# Side-chain recognition at the surface of a DUF1508 protein

A lysine, its charged tip carried on a long hydrocarbon stem, stands on a strand of the target, a DUF1508 domain-containing protein from Pseudomonadota. A 74-residue minibinder lays its helix across this lysine and the neighbouring strands and loops. All structures and outcomes here come from a structural model and, though likely, are unverified by experiment.

Target sequence: MPATFELKTNDDNQYLFNFLNSKGELILMSSEYDNREDAVQAIKEVRTGSLMSNQIAAGKVPEGDMFFVIKDTTGSIIVKSVLYNSAMVFDNALHTVKDNACVAEIVDLTA

Starting binder: NKLKYLKVTIKFEGGKLTLTIKTDKGEIVKEAENLAEPEPYEFEADSGEEVSERTVKIYIMLFDQIVKRLRERQ

The predicted pose of the binder on its target:
Amino acid sequence: MPATFELKTNDDNQYLFNFLNSKGELILMSSEYDNREDAVQAIKEVRTGSLMSNQIAAGKVPEGDMFFVIKDTTGSIIVKSVLYNSAMVFDNALHTVKDNACVAEIVDLTA
Amino acid sequence: NKLKYLKVTIKFEGGKLTLTIKTDKGEIVKEAENLAEPEPYEFEADSGEEVSERTVKIYIMLFDQIVKRLRERQ
């Protein structure tokens, strides 16, 4: 199973997407969008941003867990990763995004 | 929906984690209390140019994840 973007709706009929690795594990989460087209456009921005080192930034939270974000060309954050408590798992997730997000297919789970 | 500026602080002090987001359109404050944290923590971010409101939503999601992580460790 390849890495994928999952396009979904929440209980308020807003659109969001997640990026999953080949094991189905969640790496990236988006905010909510009012329409499907904006969510799909954001996926396209994540695909291109994943190729640009200056659009990827890392951060830490209390107790030292790590996360990263992908930004659009204006510096606005499109998606954030989940929190990682291991530098090795963090590095693997980051490499998975850099290697696979640009070509990942969209699995549309919206009804 | 563009914001002219965005200033974000996440601060842990005295068992309370506080998110403050200041923008040209207003201020958002979220707090979570009764958290155990061995060290003080502060995170700051500042945009120099117009940013999308989705950045605000991402920081809210980050705050909620931090609170959840800290409570799972108690």
């Amino acid at each position: 199973m390849p890495a994928t973007f999952e396009l979904k709706t929440n209980d308020d009929n807003q659109y969001l997407f997640n990026f999953l690795n080949s094991k189905g594990e969640l790496i990236l989460m988006s905010s909510e969008y009012d329409n499907r087209e904006d969510a799909v456009q954001a996926i396209k921005e994540v695909r291109t941003g994943s190729l640009m080192s200056n659009q990827i930034a890392a951060g830490k939270v209390p107790e030292g867990d790590m996360f990263f974000v992908i930004k659009d060309t204006t510096g606005s954050i499109i998606v954030k990763s989940v929190l990682y408590n291991s530098a090795m798992v963090f590095d693997n997730a980051l490499h998975t995004v850099k290697d696979n997000a640009c070509v990942a297919e969209i699995v549309d789970l919206t009804a | 929906n563009k914001l002219k500026y965005l200033k974000v602080t996440i601060k842990f002090e005295g068992g309370k984690l506080t998110l403050t987001i200041k923008t040209d359109k207003g201020e958002i404050v979220k707090e979570a209390e009764n958290l155990a944290e061995p060290e003080p923590y502060e995170f700051e971010a500042d945009s120099g140019e117009e940013v999308s409101e989705r950045t605000v939503k991402i920081y809210i999601m980050l705050f909620d994840q931090i609170v959840k992580r800290l409570r799972e460790r108690q």

Each design is built on, and compared with, the best one so far, called the template. Replacements are always in the binder.

1. Glu50Phe alters a loop residue that grazes target Thr74. Arg69Gln alters a helix residue that forms a salt bridge with target Asp65 and both packs and hydrogen-bonds against Leu83. Versus the template, the design is predicted to bind worse. Phe50 adds nothing, while Gln69 keeps only a hydrogen bond to Asp65, suggesting that charge and reach matter here.

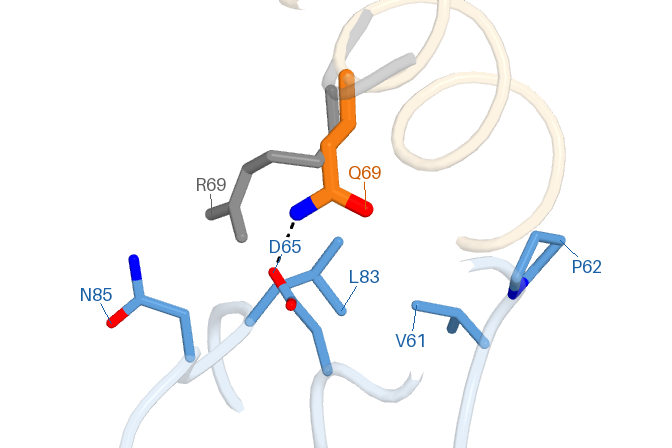
Arg69Gln near target Asp65 and Leu83, with the old side chain gray, the new one orange and target residues blue. Dashes in these pictures mark polar contacts in a single prediction; the text goes by what most predictions agree on, which may be fewer bonds.

2. Ser52Asn changes a loop residue whose backbone hydrogen-bonds to target Ser76, and Arg69Phe replaces the partner of target Asp65. The variant loses much of its predicted affinity. No reliable bound arrangement emerges. A phenyl ring cannot pair with a carboxylate, though either replacement could be responsible.

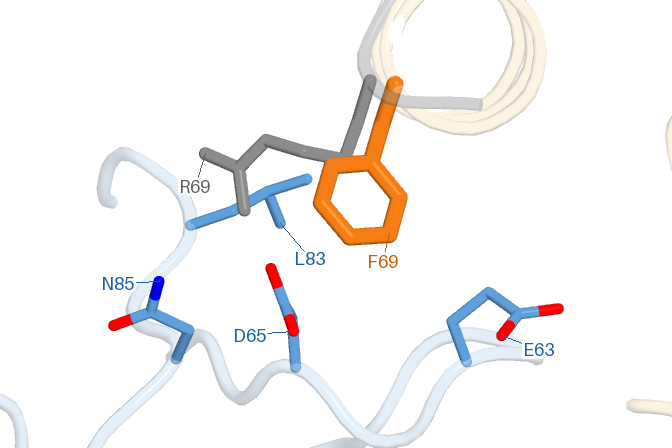
Arg69Phe near target Glu63, Asp65 and Leu83.

3. Met61Phe changes a helix residue lying on target Met29, Ser30 and Ser31. Gln65Glu changes one that hydrogen-bonds to target Lys80 and touches Leu83. The pair greatly weakens computed affinity, and the binder's placement becomes uncertain. A rigid ring may fit poorly where flexible methionine lay.

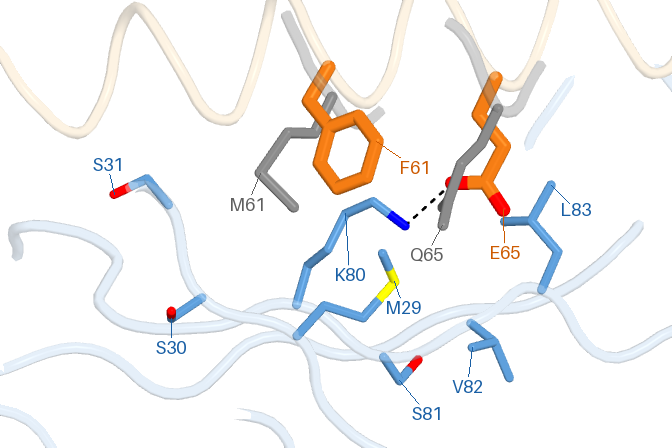
Met61Phe and Gln65Glu near target Met29, Ser31 and Lys80.

4. Tyr41Phe alters a strand residue that hydrogen-bonds to the backbone of target Lys60 and packs along Lys60 to Pro62. Leu62Ala shortens a helix residue resting on target Phe67 and Lys80. Binding drops sharply in the model, which finds no dependable pose. The lost hydroxyl and the reduced hydrophobic bulk are both plausible causes.

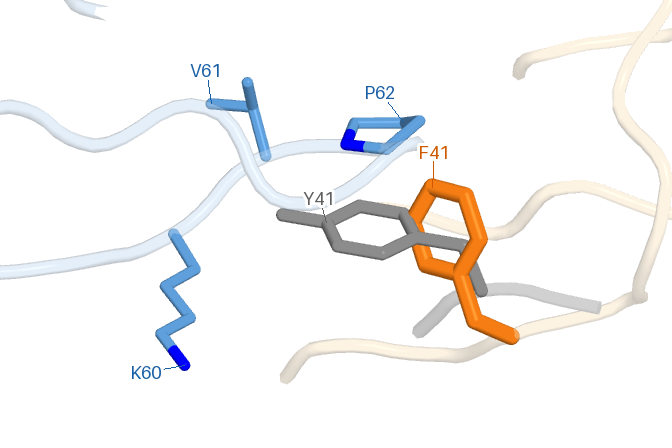
Tyr41Phe beside target Lys60, Val61 and Pro62, laid onto the template's pose.

5. Arg54Lys changes a helix residue that touches target Tyr33 and Ile78 and forms salt bridges with Glu45 and Asp72. Gln65Glu again alters the partner of target Lys80. Versus the template, this design is predicted to bind better, and it becomes the new template. Lys54 retains only packing on Tyr33, but Glu65 forms a salt bridge with Lys80, which probably outweighs the losses. Design 3 now seems more likely to have suffered from its phenylalanine.

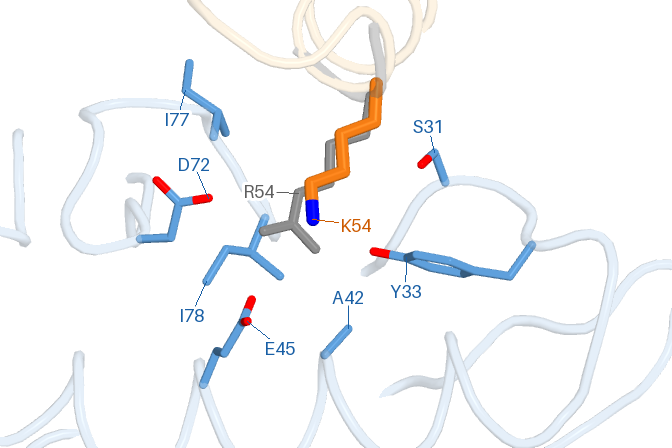
Arg54Lys near target Tyr33, Glu45 and Asp72.

6. Glu65Gln neutralizes the partner of target Lys80, and Ile66Tyr enlarges a helix residue packed on target Val61 and Pro62. The variant suffers a large loss of modelled affinity and has no well-defined pose. Since the starting binder docks with Gln65, crowding by the tyrosine is the stronger suspect.

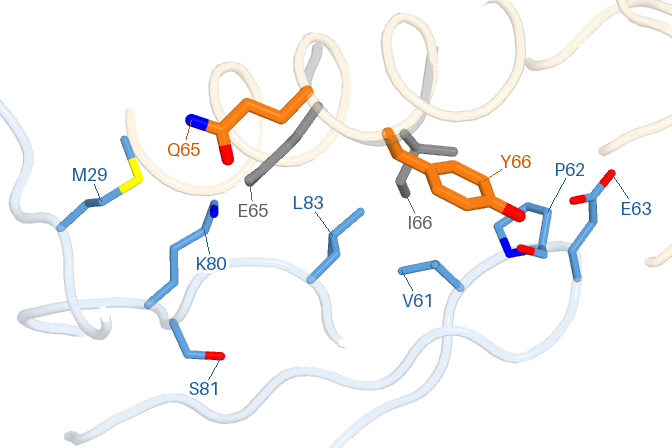
Ile66Tyr and Glu65Gln near target Val61, Pro62 and Lys80, laid onto the template's pose.

7. Lys54Arg changes the residue resting on target Tyr33, while Arg69Lys changes the one held by target Asp65 and Leu83. The pair leaves predicted affinity about as it is, and the template stays. Arg54 adds hydrogen bonds to target Ser31 and the Glu32 backbone, whereas Lys69 only packs on Leu83. Gain and loss may cancel.

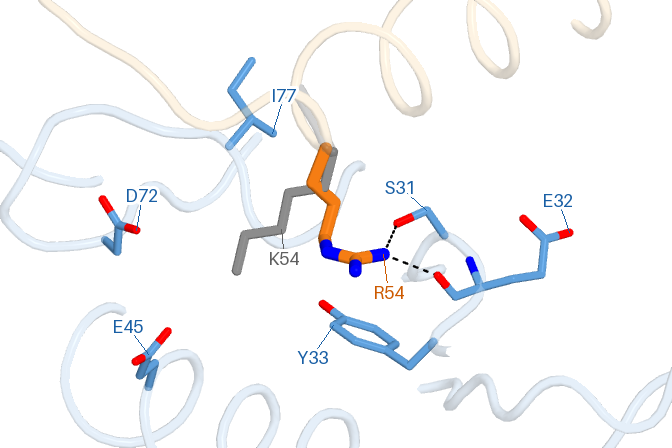
Lys54Arg near target Ser31, Glu32 and Tyr33.

8. Pro38Gly removes a loop contact with target Glu63, and Lys54Arg again alters the neighbour of target Tyr33. Binding rises in the model, and both replacements enter the template. Gly38 makes no lasting contact. Arg54 recovers its salt bridges to target Glu45 and Asp72 and hydrogen-bonds to Tyr33 and Ser76, while binder Arg73 pairs with target Asp65. The broad guanidinium group may account for the gain, but so may a more flexible loop.

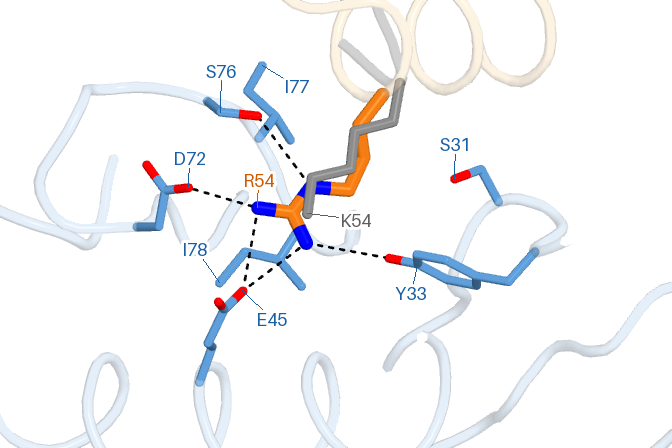
Lys54Arg near target Tyr33, Glu45, Asp72 and Ser76.

9. Ile58Phe enlarges a helix residue seated on target Ile77, Val79 and Lys80, and Arg69Lys shortens the partner of target Asp65 and Leu83. Versus the template, the design is expected to bind worse. Phe58 spreads onto target Ser30 and Ser31, which binder Met61 leaves, and binder Arg54 loses target Glu45. Lys69 keeps the salt bridge but not the backbone hydrogen bond. The ring seems to add contacts at its neighbours' expense.

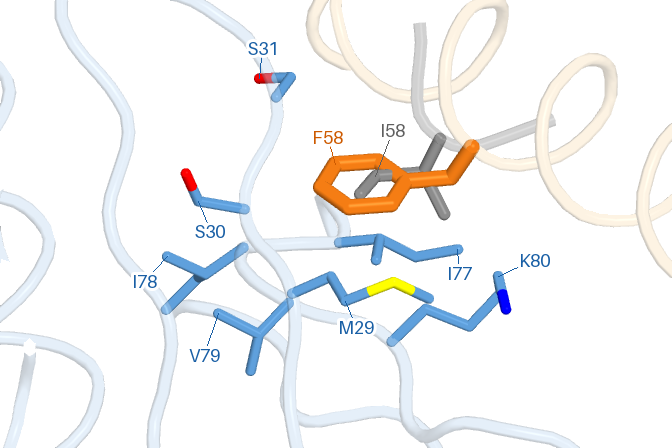
Ile58Phe near target Ser30, Ser31, Ile77, Val79 and Lys80.

10. Leu62Ala trims the residue against target Phe67 and Lys80, and Arg69Ile removes the charge facing target Asp65. The variant loses a great deal of predicted affinity, and its docking is unresolved. The result echoes design 4, although alanine again shares the blame with a second replacement.

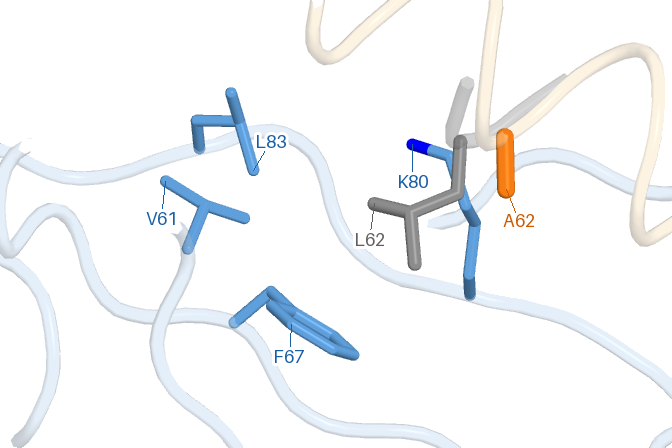
Leu62Ala near target Phe67 and Lys80, laid onto the template's pose.

11. Arg54Pro replaces the side chain spanning target Tyr33, Glu45 and Asp72, and Glu65Gln alters the salt bridge partner of target Lys80. Together they weaken computed affinity severely. Pro54 only brushes the surface, and Gln65 holds Lys80 by a hydrogen bond. Losing ion pairs at both positions probably contributes, and proline may also disturb the helix.

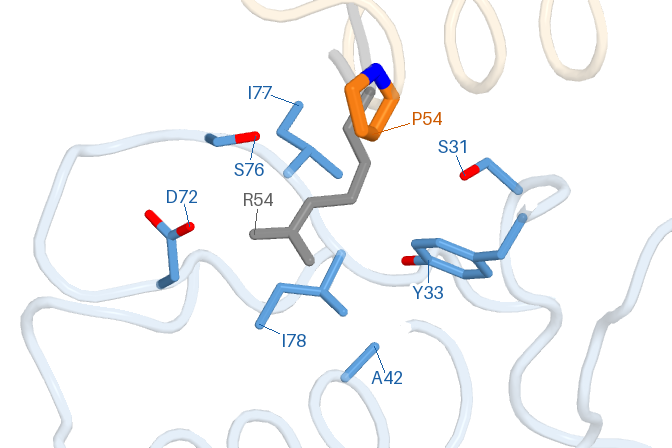
Arg54Pro near target Ser31, Tyr33, Asp72 and Ile77.

12. Phe12Trp enlarges a strand residue touching target Pro62, and Arg54Asn shortens the partner of target Tyr33, Glu45 and Asp72. Binding holds roughly steady in the model, so the template is unchanged. Trp12 also reaches target Glu63, while Asn54 hydrogen-bonds to Ser31 and Tyr33 and still packs on the latter. The salt bridges at position 54 appear dispensable, unless tryptophan is compensating.

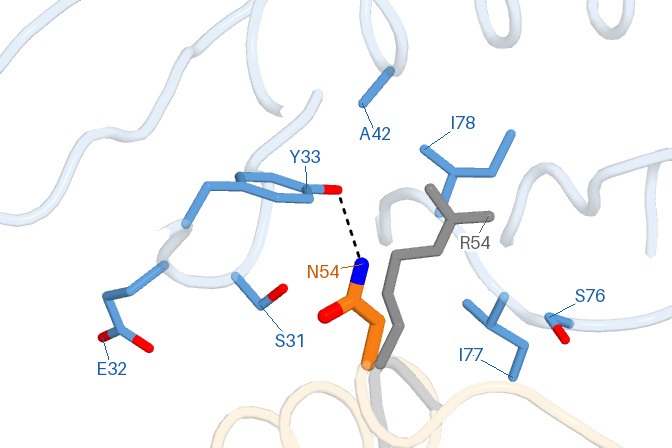
Arg54Asn near target Ser31 and Tyr33.

13. Phe12Tyr adds a hydroxyl to the ring on target Pro62, and Ala45Ser adds one to a loop residue with no stable target contact. Versus the template, the design is predicted to bind better, and both are carried forward. Tyr12 still packs on Pro62 and Ser45 stays clear of the target, so the contacts do not explain the gain.

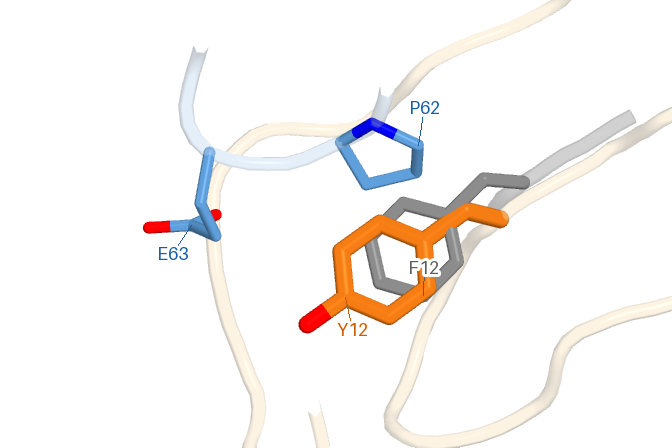
Phe12Tyr near target Pro62 and Glu63.

14. Lys30Phe changes a strand residue with no persistent target contact, and Ser52Thr adds a methyl group to the residue hydrogen-bonded to target Ser76. The variant loses much of its modelled affinity. Thr52 keeps that bond and adds packing, and Phe30 remains off the interface. Elsewhere, binder Tyr12 and Glu39 release target Pro62 and Glu63. The binder may have shifted, but the cause is unclear.

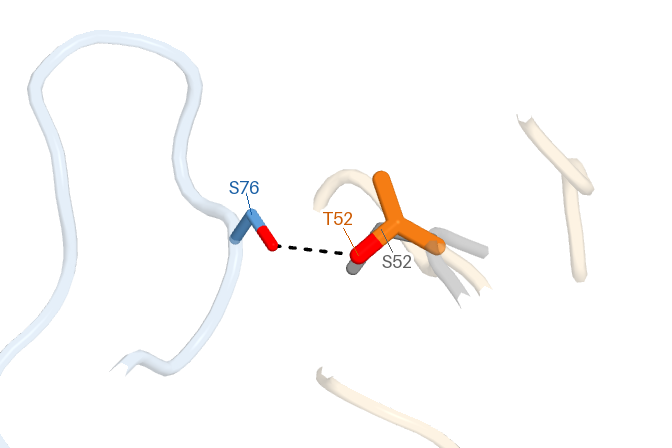
Ser52Thr beside target Ser76.

15. Tyr41Phe removes the hydroxyl from the residue bonded to the target Lys60 backbone, and Glu65Lys reverses the charge facing target Lys80. The pair greatly weakens predicted affinity, leaving no trustworthy pose. Repulsion between the lysines is a likely cause, and the missing hydroxyl may add to it.

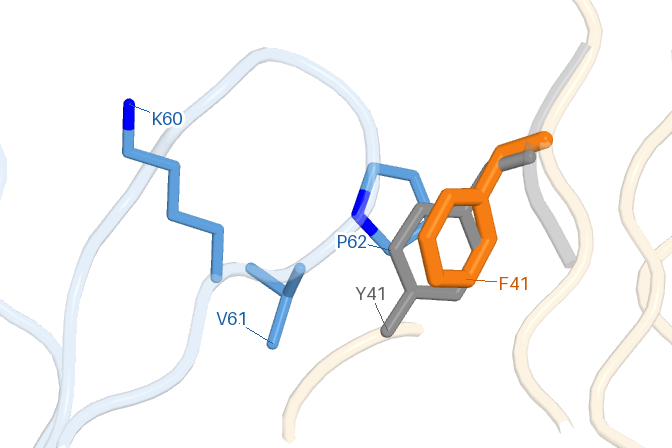
Tyr41Phe beside target Lys60, Val61 and Pro62, laid onto the template's pose.

16. Tyr59Met changes a helix residue packed on target Ile77, and Arg73Gln changes one that lies on target Glu63 and pairs with Asp65. Binding drops in the model. Met59 and Gln73 make only glancing contact, so reduced packing and the lost salt bridge may both count.

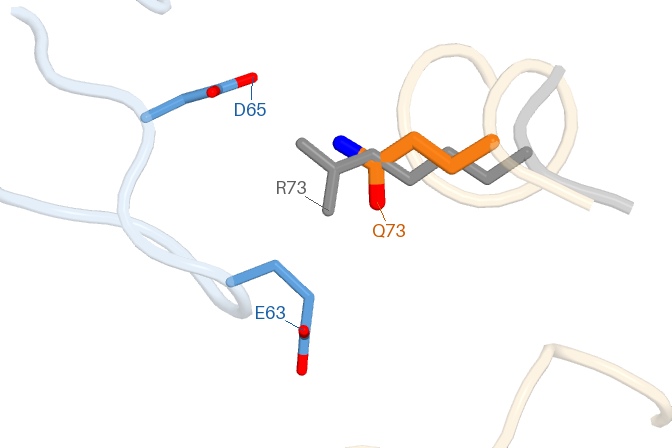
Arg73Gln near target Glu63 and Asp65.

The best binder overall is design 13, which differs from the start by Phe12Tyr, Pro38Gly, Ala45Ser and Gln65Glu. It is predicted to bind far better, with a confidently modelled interface.

Final binder: NKLKYLKVTIKYEGGKLTLTIKTDKGEIVKEAENLAEGEPYEFESDSGEEVSERTVKIYIMLFDEIVKRLRERQ

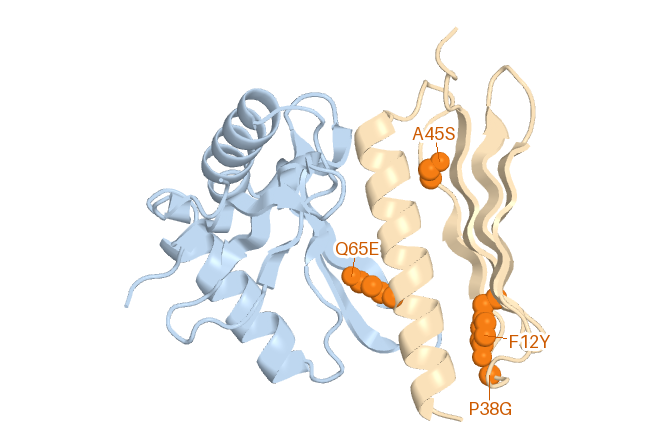
The final complex, with the target pale blue, the binder pale orange and side chains that differ from the start as orange spheres.

Because replacements come in pairs, preferences at single positions remain inferences. The predictions favor complementary charges along the binder's helix: glutamate at 65 for target Lys80, and arginines at 69 and 73 for target Asp65. Position 54 needs to reach target Tyr33. Arginine there also engages Glu45 and Asp72, though designs with lysine or asparagine are tolerated.

Between the charges, the predictions favor moderately sized hydrophobic side chains. Binder Ile58 sits on target Ile77 and Val79, Met61 on target Met29 to Ser31, Leu62 on target Phe67 and Lys80, and Ile66 on target Val61 and Pro62. At the margins, binder Tyr41 bonds to the target Lys60 backbone, Tyr12 and Tyr59 cover target Pro62 and Ile77 respectively, and a small serine at 52 meets target Ser76.

The predictions argue against aromatic rings at binder positions 58, 61 and 66, alanine at 62, phenylalanine at 41, proline at 54, larger residues at 52, an uncharged residue at 69, and a positive charge facing target Lys80.